Target, a peptidase S9 prolyl oligopeptidase catalytic domain-containing protein from the Patescibacteria group (possibly one domain of it): MYALRTRFKNGIVAEFLPPKKKSDKVIILCSGMPSVPAKTDLMEFFAKKNYWVFYPRYRGTWESGGRFLKVSPHKDILEIISQLPRGFKDLWSGKTYKIQPSKIYLLGSSFGGAAALLTSVNNRVTKVVAVSPVVDWRVKSKSEPVDWLCKFVKQAFGGAFRFSMADWNKLKNGKFYNPVSVVKKVNGKKIFIIHAKDDWVVNYKPVKKFTRETNSQLLLLKRGGHLSLSLLQKPQFYKKFKNFIDSK

Starting design, a 93-residue minibinder: MKLKRIIIFDENDNTLYEIRRKPDGSLVQRDFSTGEETPFELKPDDDLLEFMEDYLESQKVKAESITFYEALRADFIYVKLVSGERLLFVGQR

Structure prediction before any mutation:
Amino acid sequence: MYALRTRFKNGIVAEFLPPKKKSDKVIILCSGMPSVPAKTDLMEFFAKKNYWVFYPRYRGTWESGGRFLKVSPHKDILEIISQLPRGFKDLWSGKTYKIQPSKIYLLGSSFGGAAALLTSVNNRVTKVVAVSPVVDWRVKSKSEPVDWLCKFVKQAFGGAFRFSMADWNKLKNGKFYNPVSVVKKVNGKKIFIIHAKDDWVVNYKPVKKFTRETNSQLLLLKRGGHLSLSLLQKPQFYKKFKNFIDSK
Amino acid sequence: MKLKRIIIFDENDNTLYEIRRKPDGSLVQRDFSTGEETPFELKPDDDLLEFMEDYLESQKVKAESITFYEALRADFIYVKLVSGERLLFVGQR
């Protein structure tokens, strides 16, 4: 089975799956970077749980138009949210879909965790589950420092990621696409974070501080390394996810 | 379509290794946990799909799914292994 594909305003392409049974609950998967091109298993898992599931390509990545990091990636998520009630179509069949969401959940990991956390400030976002999120780009990664990551993405992914050096370097300024810059605006009741202490890509300590300052829920694992959203497919973690989603 | 590199990811999409083609046609593997580079012994094929099949055979691993992508002047073969790892074969002219 393969996901459907749509194009939103500003050239934002997203894969999507309708829920197995009629539903107005939406999940948007905020991908890491460099991302893999497909998340079919994860999308099917949540569609079978009766969610609409979207997996967008940020502007300037893969099939999406525009330039990557010219605009904060979280604004691509906001664009999708605003367009769901206005309609979107399957690019293959031309069939039009329209959703009046009762609930919008953002699931983000790593790079995409920043998108989910920043977007959580918008009152249309019901809850966020973030796994190994970047919360502060100024904290140096041991394995993926920002300058190294830039070179790697350009060489390894070529035209799949289209960005200028000037736009990339905005990640270093502490304000652009940086969750710690909006700590005072974050409603921590909307946020559940899962992170491992032995994460060699994203240090857990800034995340622990972020969750304390925002009064967010944190599940801090002793081990696990750099976890991804696929974790939520495991029964014990799905149960924690579901308990959080259903709370209040 | 010539192999440019292979990127090996764990089940969580963390980069484990990169195998890249050098100008002289030989391959080098980079271990992302140490930064060390070592020669990689498999003759590059000019056909990306045949190289992918030879690689899987040489590593004694099985694909669970194989997906093809095209972006600009590059071709990609994305392979999800039964063991949980992911491979991204990058081809370029």
């Amino acid at each position: 089975m393969y996901a459907l594909r749509t194009r939103f305003k500003n050239g934002i392409v997203a894969e999507f799956l309708p829920p197995k049974k009629k539903s107005d609950k939406v999940i948007i998967l905020c991908s890491g970077m460099p991302s893999v091109p497909a998340k079919t298993d994860l999308m099917e898992f949540f569609a079978k749980k009766n969610y609409w599931v979207f997996y967008p390509r940020y502007r300037g990545t893969w099939e999406s138009g525009g330039r990557f990091l010219k605009v904060s990636p979280h604004k691509d998520i906001l664009e999708i949210i605003s367009q769901l009630p206005r309609g979107f179509k399957d690019l293959w069949s031309g069939k039009t879909y329209k959703i009046q969401p009762s609930k919008i959940y953002l699931l983000g990991s790593s790079f995409g965790g920043a998108a989910a956390l920043l977007t959580s400030v918008n009152n249309r976002v019901t809850k966020v589950v973030a796994v190994s999120p970047v919360v502060d780009w100024r904290v140096k990664s041991k394995s993926e420092p920002v300058d190294w990551l830039c070179k790697f993405v350009k060489q390894a992914f070529g035209g799949a990621f289209r960005f200028s050096m000037a736009d990339w370097n905005k990640l270093k300024n502490g304000k652009f696409y940086n969750p710690v810059s909006v700590v005072k605006k974050v409603n921590g009741k909307k946020i559940f974070i899962i992170h491992a202490k032995d994460d060699w890509v994203v240090n857990y300590k800034p995340v622990k501080k972020f969750t304390r300052e925002t009064n967010s829920q944190l599940l801090l694992l002793k081990r696990g390394g750099h976890l991804s959203l696929s974790l939520l497919q495991k029964p014990q973690f799905y149960k924690k996810f579901k308990n959080f989603i259903d709370s209040k | 379509m010539k192999l440019k590199r292979i990127i090996i990811f764990d089940e969580n999409d963390n980069t484990l290794y990169e195998i890249r083609r050098k100008p002289d046609g030989s391959l080098v593997q980079r271990d992302f946990s140490t930064g060390e580079e070592t020669p990689f012994e498999l003759k590059p094929d000019d056909d990306l799909l045949e190289f992918m099949e030879d690689y899987l055979e040489s590593q004694k691993v099985k694909a669970e799914s194989i997906t093809f992508y095209e972006a600009l002047r590059a071709d990609f073969i994305y392979v999800k292994l039964v063991s949980g790892e992911r491979l991204l074969f990058v081809g370029q002219r």

The site on the target is made mostly of loops and helices. It includes the stretch from Ser35 to Asp41, the nearby Arg5, Glu15, Arg57, Trp62 and Glu63, a run from Trp148 to Arg162, and loop residues around Trp200 and His226. All structures and outcomes here are computed, so they predict binding and do not measure it. The starting design, which serves as the first working design, cannot be placed on the target with confidence.

Phenylalanine in place of Glu18, on the binder's second strand, makes no real difference to the calculation. The ring lies against the target's Phe152, but that contact is apparently too little to improve a binder with no settled position. The mutation is not kept.

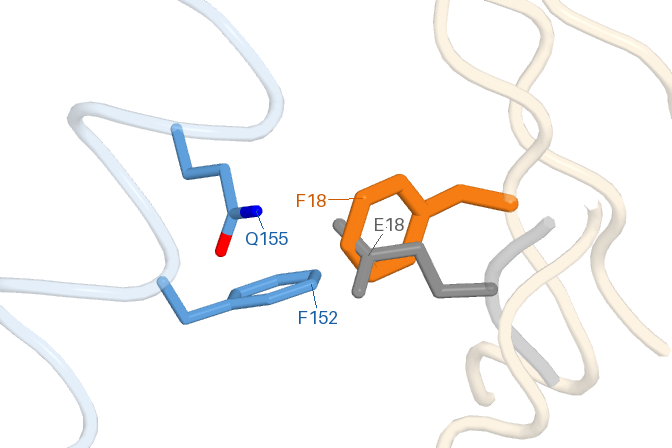
Phenylalanine in place of binder Glu18 near target Phe152 and Gln155, with the old side chain gray, the new one orange and target residues blue. In every panel, a dashed line is a polar contact in that particular model; only those that persist from model to model count as bonds in the text.

With alanine in place of Glu64, on the fifth strand, the result is also about level. Neither version docks convincingly, so there are no reliable contacts to interpret, and Glu64 stays.

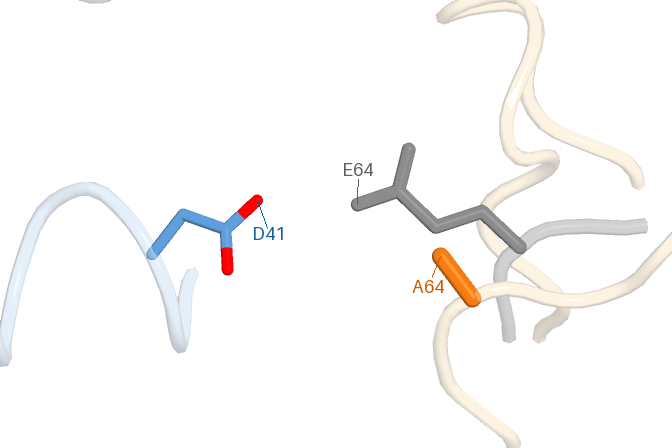
Alanine in place of binder Glu64, with target Asp41.

The calculation favors leucine in place of Ala71, further along the same strand. Where the binder had no dependable placement, Leu71 now rests against the target's Trp62 and Ala160. The longer nonpolar side chain probably reaches a hydrophobic patch that a methyl group cannot cover. This mutant becomes the working design.

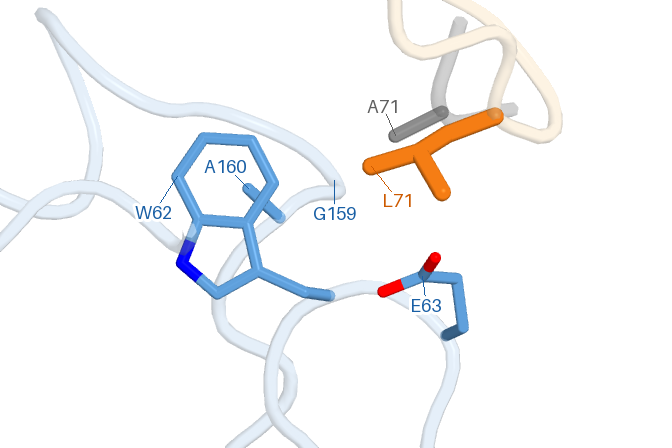
Leucine in place of binder Ala71, with target Trp62, Glu63, Gly159 and Ala160.

Tryptophan in place of Tyr69, also on the fifth strand, is favored and carried forward. Tyrosine leans on the target's Pro37. Tryptophan keeps that contact, extends to Val36 and Trp62, and hydrogen bonds to Glu63. An indole offers both a broad nonpolar face and an NH donor, which seems to suit a hydrophobic surface bordered by a carboxylate.

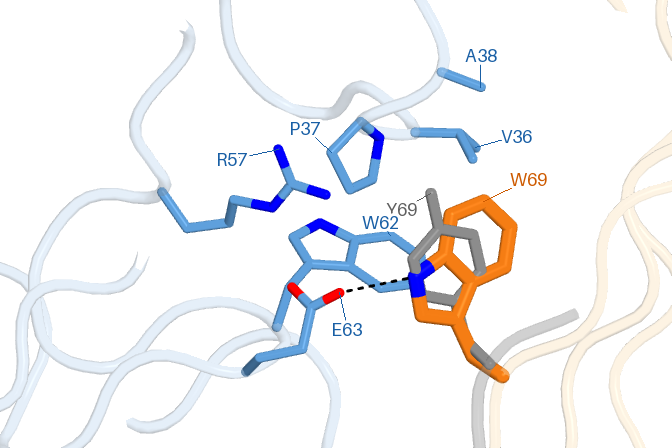
Tryptophan in place of binder Tyr69, with target Val36, Pro37, Trp62 and Glu63.

Arginine in place of Thr67 is favored by the calculation as well. Threonine makes no lasting contact from this fifth-strand position, whereas the long arginine forms a salt bridge with the target's Glu15. It also comes near the target's positively charged Arg5 and Arg57, but the bridge appears to outweigh any repulsion. Arg67 joins the working design.

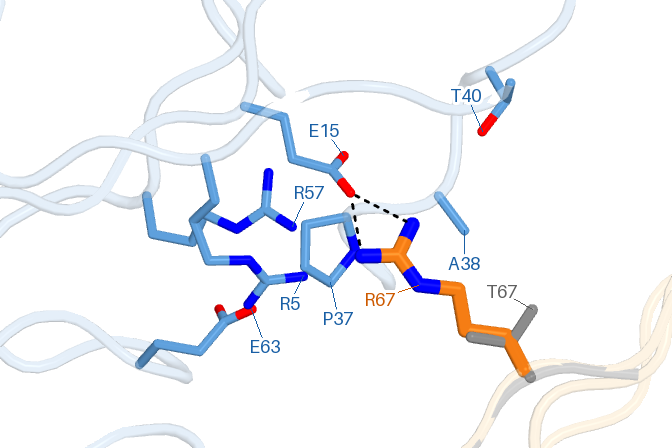
Arginine in place of binder Thr67, with target Arg5, Glu15 and Arg57.

Valine in place of Glu11, in a binder loop, leaves the prediction essentially unchanged. Both side chains only graze the target's Ser228 and Ser230, which may be why losing the charge matters so little. Glu11 is retained.

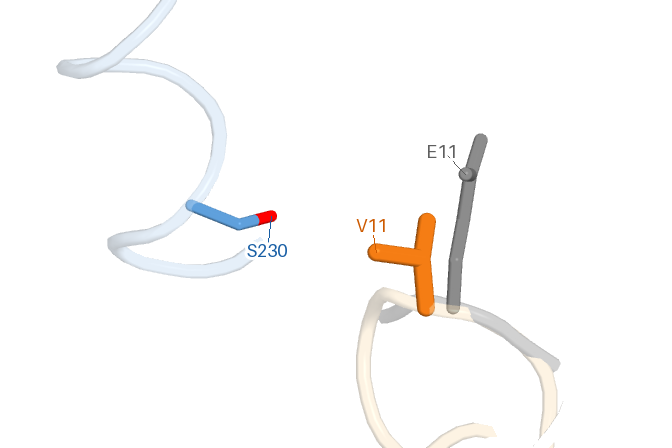
Valine in place of binder Glu11, with target Ser230.

Lysine in place of the binder's Arg5, on the first strand, is disfavored. Arginine lies along the target's Gln155 and Ala156 and hydrogen bonds to the Gln155 backbone, while lysine keeps only the contact with Ala156. Since the charge is the same, the loss likely comes from giving up the reach and hydrogen-bonding geometry of the guanidinium group. Arginine stays.

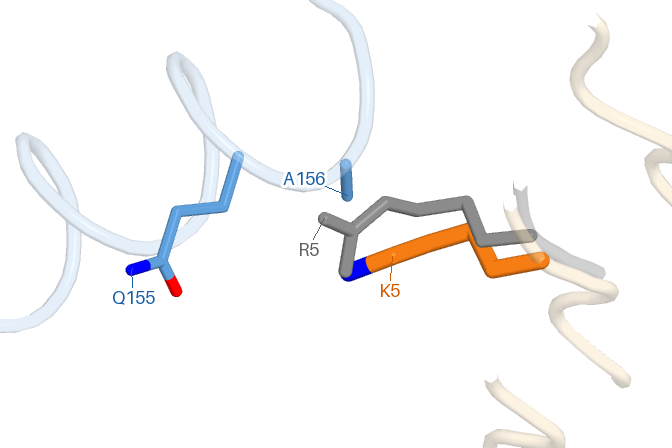
Lysine in place of binder Arg5, with target Gln155 and Ala156.

The calculation disfavors tyrosine in place of Asn14, a loop residue. Asparagine nestles against the target's Trp200 and His226 and hydrogen bonds to the His226 backbone. Tyrosine gives all of this up for a contact with Val201, suggesting that the ring is too bulky for the spot the small amide occupies. The mutation is dropped.

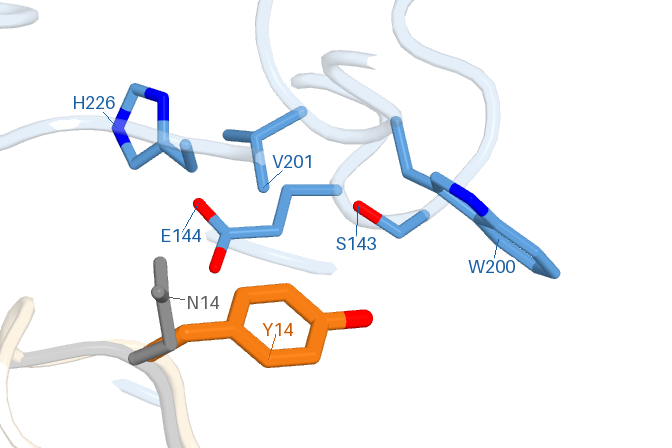
Tyrosine in place of binder Asn14, with target Trp200, Val201 and His226.

Alanine in place of Leu71, a return to the starting residue, is strongly disfavored. Firm packing against the target's Trp62 and Ala160 dwindles to a slight touch, and the binder's Trp69 loses its hydrogen bond to the target's Glu63. Leucine thus seems to steady its neighbor as well as making contacts of its own, and it remains.

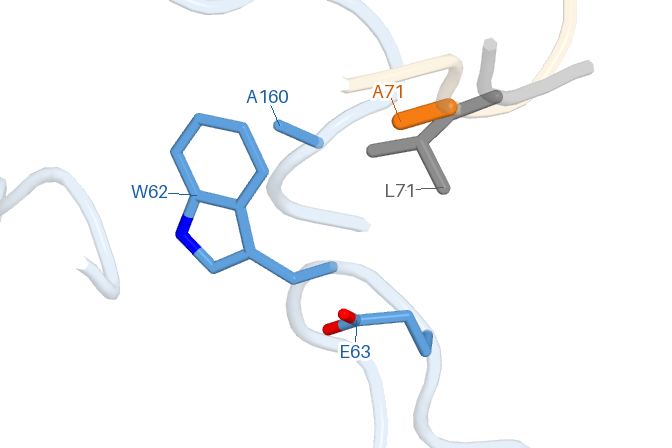
Alanine in place of binder Leu71, with target Trp62, Glu63 and Ala160.

Tyrosine in place of Phe76, on the sixth strand, is favored by the calculation. Either ring sits against the target's Trp62, Phe157 and Ala160, but tyrosine adds hydrogen bonds to the backbone at Phe157, Gly159 and Ala160. The hydroxyl is the only chemical difference, and it presumably helps by satisfying exposed backbone groups without disturbing the packing. This mutant is the new working design.

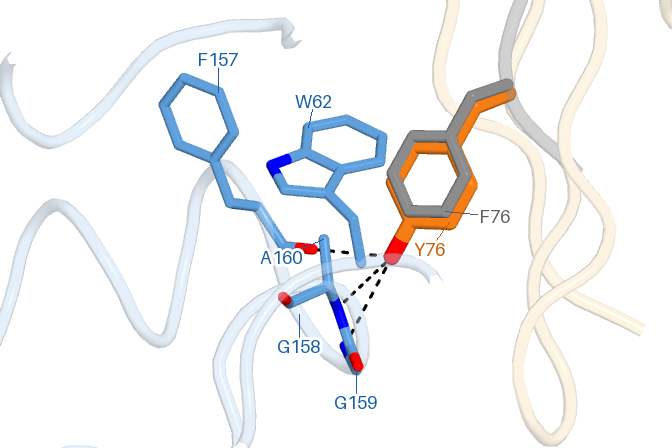
Tyrosine in place of binder Phe76, with target Trp62 and Phe157 through Ala160.

Glutamine in place of Arg20, on the second strand, is neither favored nor disfavored. Neither residue engages the target consistently, which fits the lack of effect. The working design keeps Arg20.

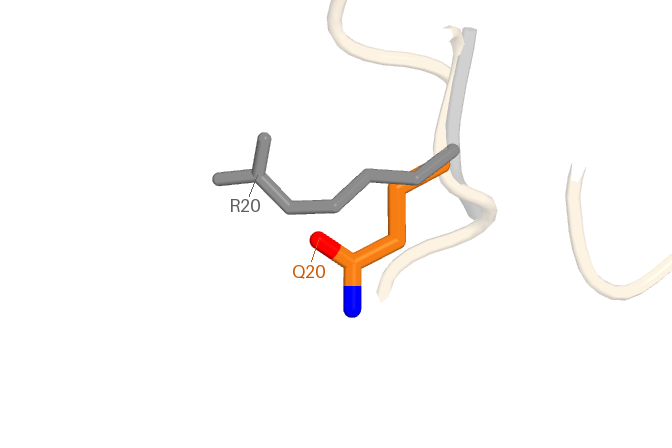
Glutamine in place of binder Arg20, with no target residue close enough to draw.

Isoleucine in place of Leu71 is heavily disfavored. The leucine's fit against the target's Trp62 and Ala160 gives way to a complex that can no longer be modelled with confidence. The two side chains are equal in size and similarly hydrophobic, so shape is the likely cause: isoleucine branches next to the backbone, leucine one carbon further out. Leu71 stays.

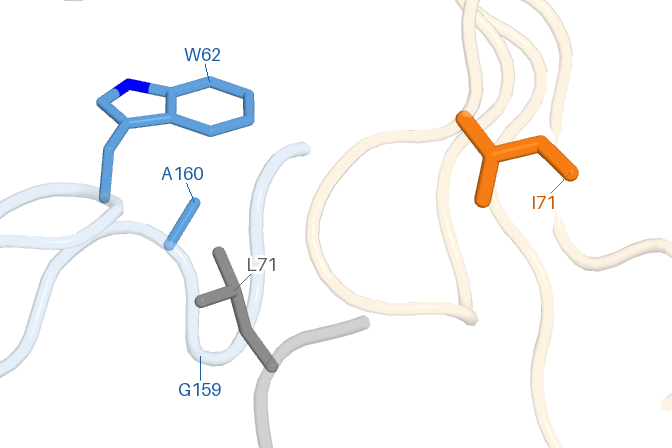
Isoleucine in place of binder Leu71, laid onto the earlier design's pose, with target Trp62, Gly159 and Ala160.

The calculation sharply disfavors asparagine in place of Tyr76. Tyrosine packs against the target's Trp62, Phe157 and Ala160 and bonds to the backbone there, while the mutant has no reliable placement at all. Asparagine can form hydrogen bonds, but it lacks the ring and is probably too short to reach the same partners. Tyrosine is retained.

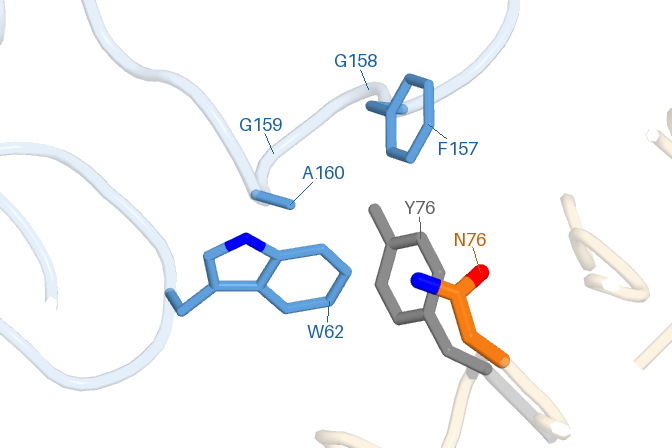
Asparagine in place of binder Tyr76, with target Trp62 and Phe157 through Ala160.

Phenylalanine in place of Glu18, now made in the current working design, is favored and adopted. Glutamate only brushes the target's Phe152 and Ala156, whereas the ring settles against Phe152, Gln155 and Ala156. Nearby, the binder's Arg5 gains a hydrogen bond to the target's Ala156 backbone, though the binder's Ile7 loses contact with the target's Phe157. The same mutation did nothing for the starting design, which suggests that this packing pays off only once other residues hold the binder in position.

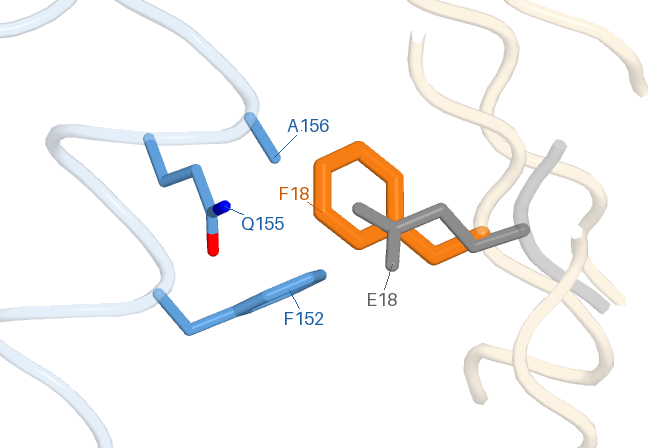
Phenylalanine in place of binder Glu18, with target Phe152, Gln155 and Ala156.

Isoleucine in place of Leu71, repeated with Phe18 present, is again strongly disfavored by the calculation. The binder shifts, and position 71 leaves the target's Trp62 and Ala160 without finding a steady partner. Binder residues Ile7, Glu11 and Asn12 pick up contacts with the target's Phe157, Ser228 and His226, respectively. Lost, however, are the hydrogen bond from binder Arg5 to target Ala156, the packing of binder Asn14 on target Trp200, and the salt bridge from binder Arg67 to target Glu15. Even the improved interface seems unable to absorb the change in shape, and leucine is kept.

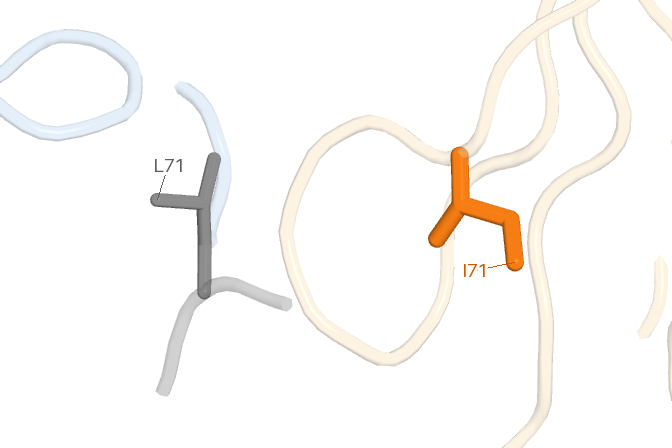
Isoleucine in place of binder Leu71, with the old binder laid onto the new pose and no target residue close enough to draw.

The best design overall carries Phe18, Arg67, Trp69, Leu71 and Tyr76. The calculation favors it by a wide margin over the starting design and models its interface with confidence.

Final design: MKLKRIIIFDENDNTLYFIRRKPDGSLVQRDFSTGEETPFELKPDDDLLEFMEDYLESQKVKAESIRFWELLRADYIYVKLVSGERLLFVGQR

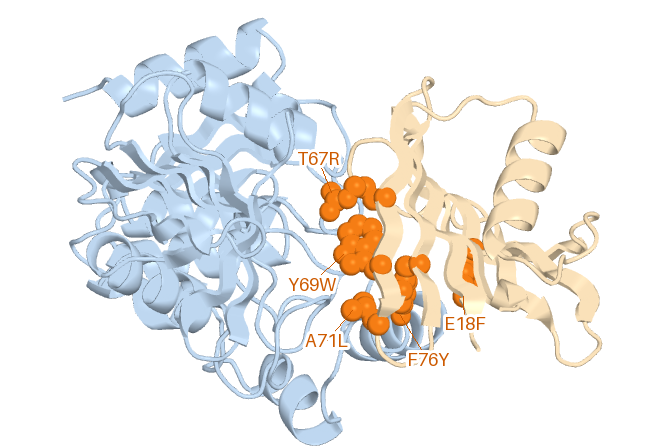
The whole final complex, with the target pale blue, the binder pale orange and side chains that differ from the start as orange spheres.

Against this target, the predictions favor close hydrophobic packing around Trp62 and Ala160, supplied by leucine at binder position 71 and an aromatic ring at 76, preferably tyrosine with its bonds to the target backbone. Beside these, they favor tryptophan at 69 to span the target's Val36, Pro37 and Trp62 and bond to Glu63, and arginine at 67 to pair with the target's Glu15. Once the binder is seated, phenylalanine at 18 suits the helical surface at the target's Phe152 and Ala156. The binder's Arg5 and Asn14 are worth preserving for their hydrogen bonds to the target backbone.

The modelled interface also draws on binder residues that were never varied. Phe9, Phe32, Tyr78 and Leu88 cover nonpolar surface, while Asp13 and Lys80 pair with the target's Lys39 and Asp41. The mutations tried at binder positions 11, 20 and 64 make little difference. The predictions argue against lysine at 5 and a bulky ring at 14, and most strongly against alanine or isoleucine at 71 and a short polar side chain at 76.